Target, an archaeal nitrile hydratase alpha/thiocyanate hydrolase gamma domain-containing protein: MLTGNMLLLQALLVVLAKNGLTTLDKVDEMLASSNPPRYENGARIVAKAWLDPEFRSRLVKDAKTTLRELGFALNRTPKLVVLENTDTVRNIIVCTLCSCYPYELLGNPPWWYKHDSYKQEIVTSPKTKLKEMFKLAVPPSVEVRVYDSTSDIRYMVLPRRPDGTEGMSEEQLGRLVTQVSLIGVGDPLIPD

Starting minibinder, 91 residues: MTRVEKLFDLAEYYENDDEEDEEDAKIESAVESYVESLQENGGKPDEKKFKALAKLIRSAPNEEKRFKIIFGIARVAKKANLQKFLKKLLN

The site centres on a hydrophobic helical surface of the target, including M6, L8, L9, L12, V27 and L31, with N5 at one edge and loops bearing P36, P37 and R76 nearby. All structures and effects described here are model predictions, and real binding may differ. Residues belong to the binder unless assigned to the target. Each mutant derives from the parent, the best design up to that point.

The first mutant combines K6F, V35L and K78Q. In the parent, K6 lies against target L31, V35 touches target L12, and the K78 backbone hydrogen-bonds to target N5. This variant is predicted to bind far more weakly than the parent. No reliable pose emerges, so the contacts cannot say which substitution is responsible.

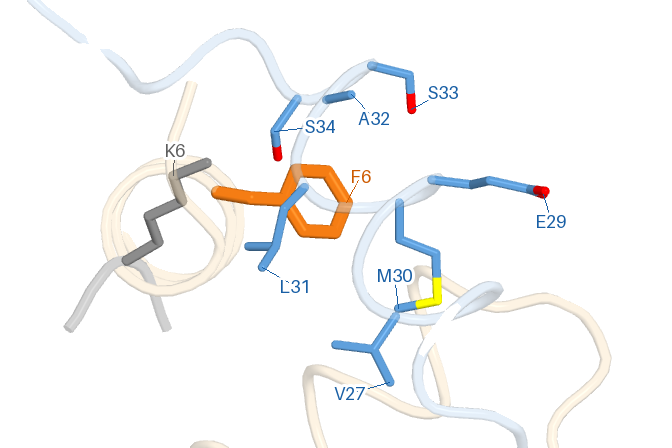
K6F laid onto the parent's pose near target M30, L31 and S34, with the old side chain gray, the new one orange and target residues blue. These views use one predicted model apiece and draw its polar contacts as dashes; some don't hold up in repeat predictions, and the text doesn't count them.

L10V and Y13L alter helix 1 residues resting on target P36 and P37, respectively. Carrying both, the binder is predicted to bind like the parent. V10 touches target L31 and P36, and L13 meets both prolines, suggesting that smaller hydrophobic groups can also cover this loop.

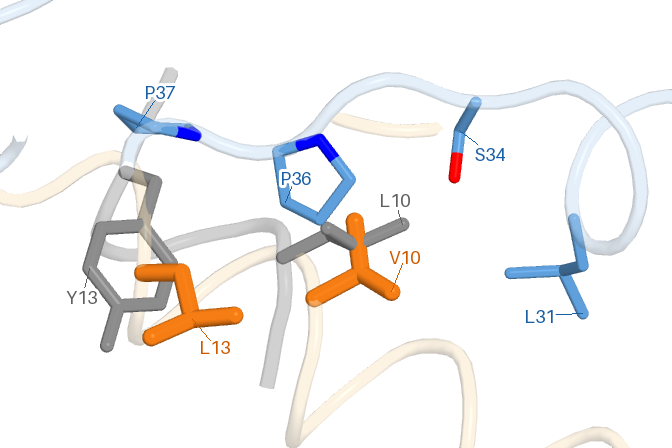
Y13L and L10V beside target L31, P36 and P37.

R66H and A74L lie in helix 4, where R66 grazes target L21 and A74 sits on target L9. With the parent as baseline, the pair lowers predicted affinity. H66 meets target K26 and L74 retains target L9, but F8 loses that leucine and R3 and V35 also shed contacts. The larger L74 may crowd its neighbours.

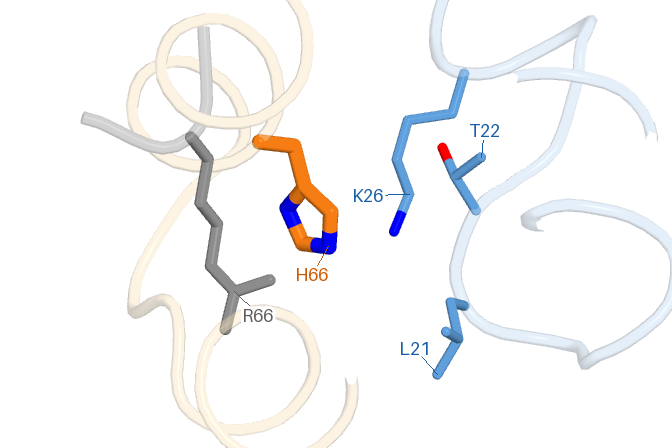
R66H near target L21, T22 and K26.

A77H and A80G replace two alanines whose backbones hydrogen-bond to target N5; A77 also nestles against target L8 and L9. The computed affinity comes out far behind the parent's, and the binder cannot be placed with confidence. Histidine may not fit the alanine's space, or glycine may loosen the loop after helix 4.

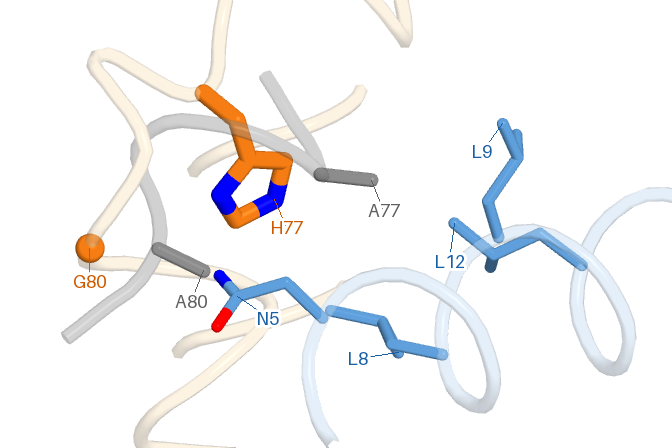
A77H and A80G laid onto the parent's pose beside target N5, L8 and L9.

L7W and A80S change a leucine lying between target L9 and L31 and, again, the loop alanine bonded to target N5. Versus the parent, this mutant is expected to be much the weaker binder. Its pose is uncertain. Tryptophan could be too bulky for this central position, although the serine's effect is not separated.

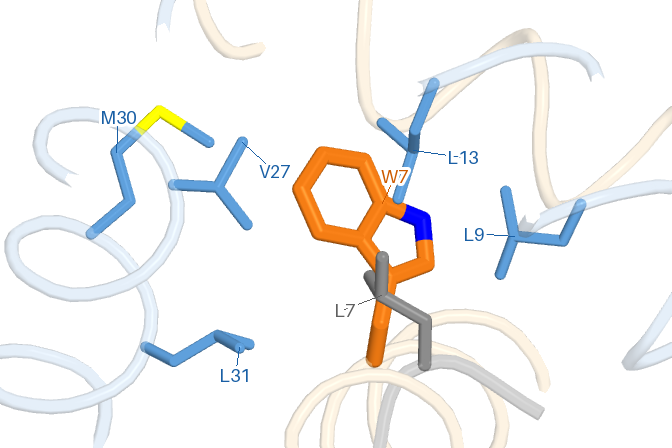
L7W among target L9, V27 and L31.

F8Y and Y34R affect two aromatics, F8 on target N5, M6 and L9, and Y34 on target L12. The variant is predicted to show weaker binding than the parent. Y8 hydrogen-bonds to target N5 but leaves target L9, the A77 bond to target N5 disappears, and R34 makes no lasting contact. Exchanging hydrophobic packing for polar groups seems a poor trade here.

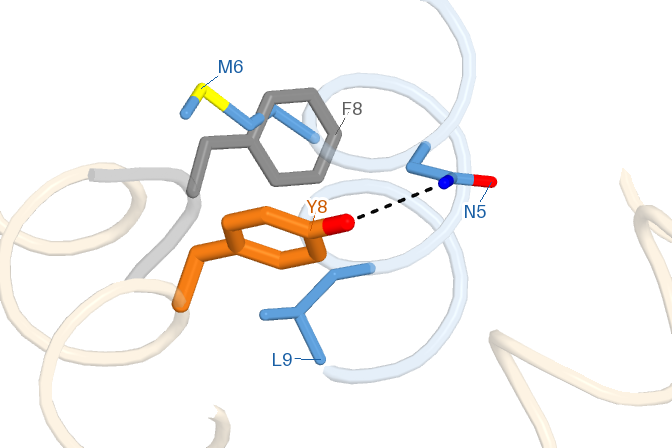
F8Y beside target N5, M6 and L9.

V4E and L90K introduce charges in place of V4, which touches target M6, L9 and Q10, and L90, which has no stable partner. Carrying them, the binder is expected to match the parent. E4 keeps the same three neighbours, plausibly through its aliphatic stem, and K90 remains unengaged.

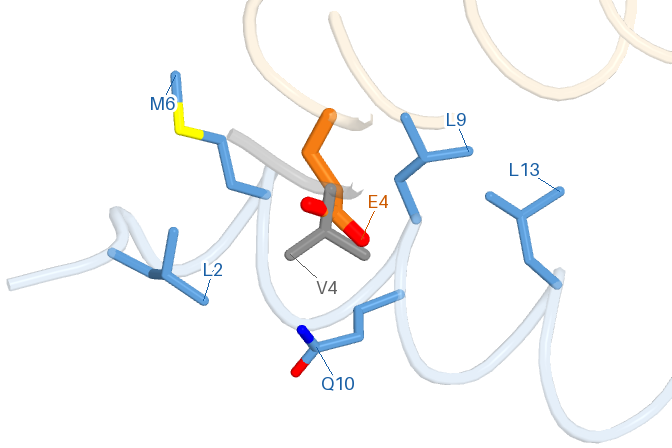
V4E against target M6, L9 and Q10.

R3H and Y13W come next. R3 lies along target L13, L24 and V27 and forms a salt bridge with target D28, while Y13 rests on target P37. Relative to the parent, the substitutions reduce modelled affinity. W13 keeps the proline, but H3 retains only target L24. Histidine lacks arginine's reach and dependable charge, which likely outweighs a new salt bridge between D17 and target R76.

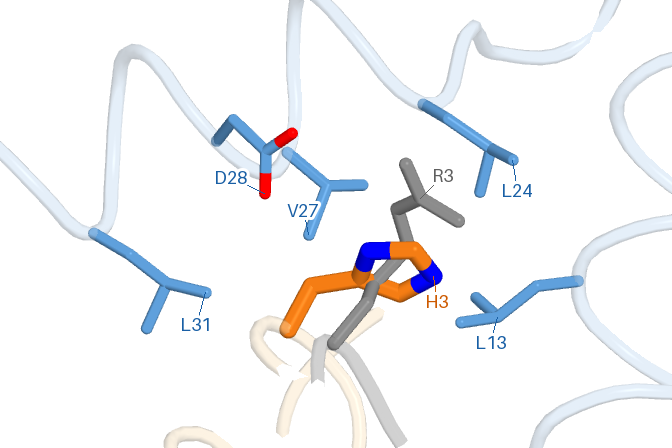
R3H near target L24, V27 and D28.

V4E returns with D9E and R66F, all made on the starting design. V4 touches target M6, L9 and Q10, D9 has no regular contact, and R66 only brushes target L21. The predicted affinity comes out ahead, and this mutant becomes the parent. E4 adds a hydrogen bond to target Q10, E9 makes a backbone hydrogen bond with target N108, and F66 settles on target T22. Since V4E was neutral alongside L90K, the gain may depend on the longer acid at 9 or the ring at 66.

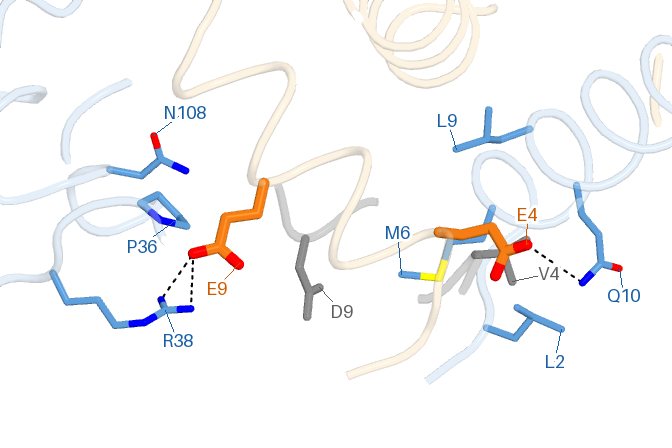
V4E and D9E with target M6, Q10, R38 and N108.

D17M and E19K remove two acids around the end of helix 1, where D17 scarcely reaches target R76 and E19 has no steady partner. Versus the parent, this is predicted to be the stronger binder, and both substitutions are carried forward. M17 lies against target R76, Y103 and E104, with a backbone hydrogen bond to the arginine, while K19 stays free. Methionine's flexible, nonpolar chain plausibly suits the aromatic ring and side-chain stems of this patch.

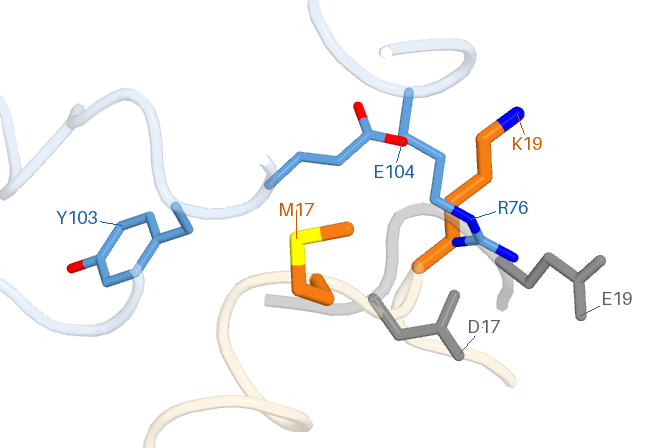
D17M and E19K, with target R76, Y103 and E104.

Y13F and A80Y are then tested. Y13 now contacts target P36, P37, Y103 and G107, with a backbone hydrogen bond to target N108; the A80 backbone bonds to target N5. The variant is expected to bind on par with the parent. F13 keeps all but target P36, so the hydroxyl appears dispensable. Y80 only skims the target and the bonds from 77 and 80 to target N5 lapse, perhaps offset by new helix 5 packing on target L7 and L8.

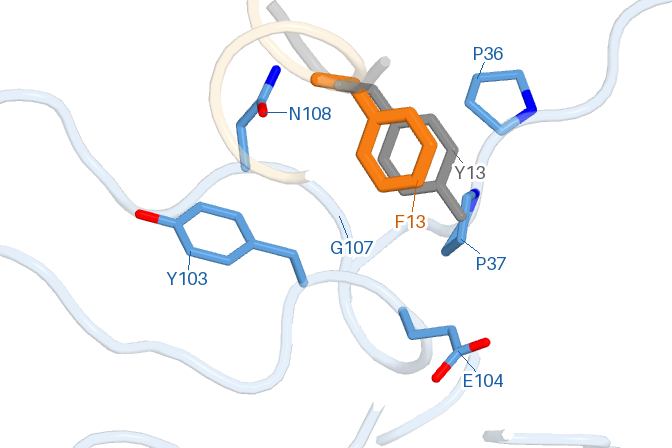
Y13F among target P37, Y103, G107 and N108.

E4Y, E12H and K19E replace E4 on target M6, L9 and Q10, E12 on target N108 and salt-bridged to target K114, and the unengaged K19. Carrying all three, the binder is predicted to bind much as the parent does. Y4 extends to target L2 and L13, H12 rests on target N108, W111 and K114, and E19 finds no partner. Added packing may balance the loss of two salt bridges, from E12 to target K114 and from E9 to target R38.

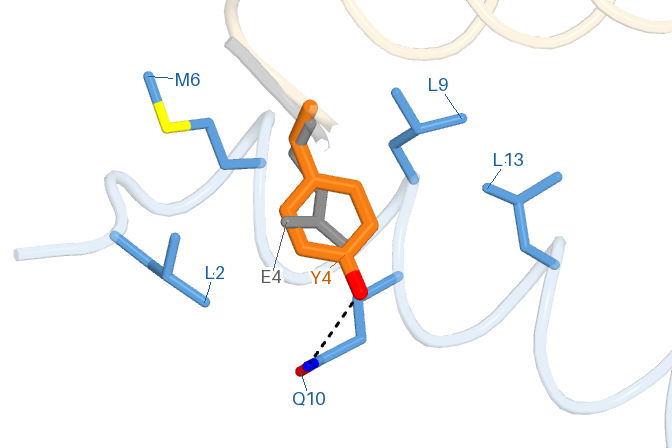
E4Y beside target L2, M6, Q10 and L13.

E12R and K79D reverse two charges, at the partner of target K114 and at a lysine just within reach of target N5. Against the parent, they sharply lower computed affinity. The pose shifts, R12 barely meets target N108, D79 is disengaged, and R3 leaves target L24 and V27. As histidine was tolerated at 12, repulsion between arginine and target K114 is a likelier cause than the missing salt bridge alone, though K79D may contribute.

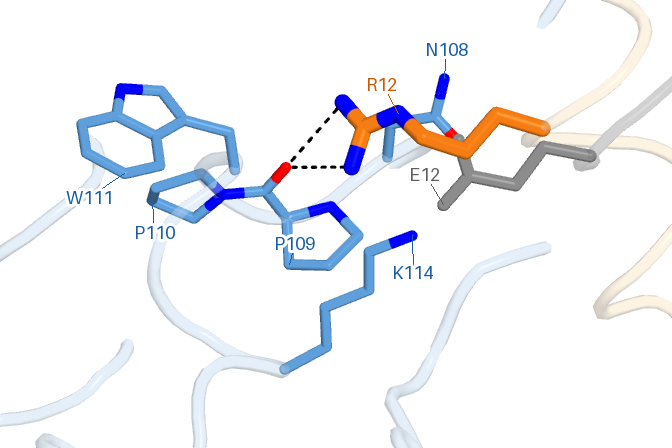
E12R near target N108, W111 and K114.

N16R, F66K and L82G alter three contacts: N16 hydrogen-bonds to target Y103, F66 covers target T22, K26 and M30, and L82 lies on target G4 and N5. The modelled affinity falls far behind the parent's. R16 bonds to target N108 instead, K66 loses the ring's contacts, and G82 makes a backbone hydrogen bond to target N5. Losing the packing at 16 and 66 may be costly, and K66 may also be repelled by target K26.

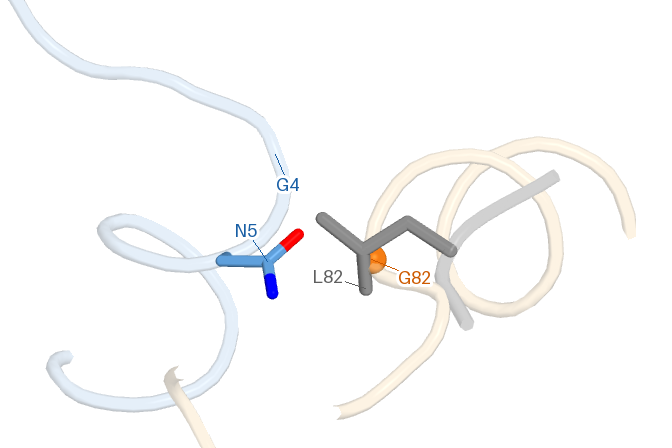
L82G near target G4 and N5, with the old binder laid onto the new pose.

V76A is paired with L82G; V76 has no persistent target contact, while L82 sits on target G4 and N5. Versus the parent, this mutant is expected to be the stronger binder, and it is retained. A76 stays off the interface and G82 hardly touches it, but Q83 now meets target G4, F85 target L8, and L86 target L7. The smaller side chains may let helix 5 settle closer. The result also points to N16R or F66K as the likelier liability in the preceding mutant.

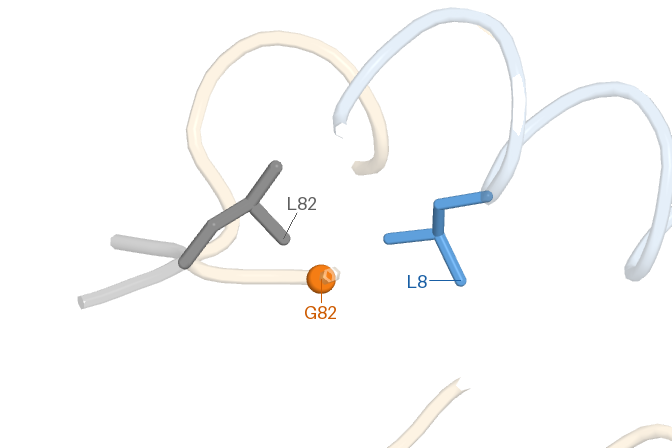
L82G near target L8, with the old binder laid onto the new pose.

The best design carries V4E, D9E, D17M, E19K, R66F, V76A and L82G, and is predicted, with a confident interface, to bind far better than the start: MTREEKLFELAEYYENMDKEDEEDAKIESAVESYVESLQENGGKPDEKKFKALAKLIRSAPNEEKFFKIIFGIARAAKKANGQKFLKKLLN

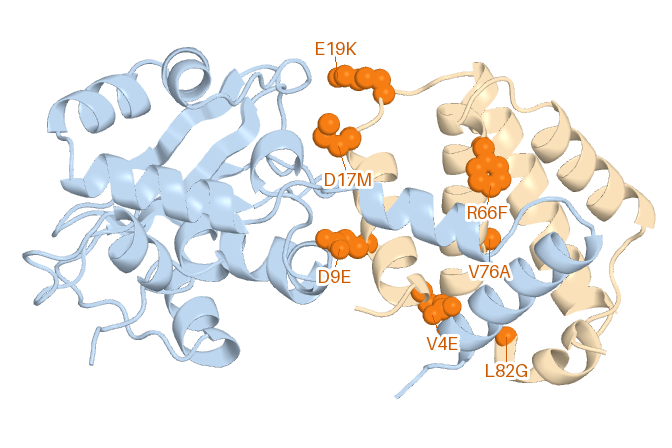
The final complex, with the target pale blue, the binder pale orange and side chains differing from the start as orange spheres.

The predictions favor a close-fitting hydrophobic core: L7 and F8 around target L9, alanines at 74 and 77, Y34 on target L12, and helix 5 against target L7 and L8. At the rim they favor a long basic residue at 3 for target D28, glutamates at 9 and 12 for target R38 and K114, N16 and M17 at target Y103, and phenylalanine at 66. Positions 4 and 13 are more permissive, accepting valine, glutamate or tyrosine and leucine, phenylalanine or tyrosine, respectively. With the caveat that every substitution was tested in combination, the predictions disfavor extra bulk at 7, 74 and 77, more polar replacements at 8 and 34, a shorter residue at 3, and positive charge at 12, 16 or 66.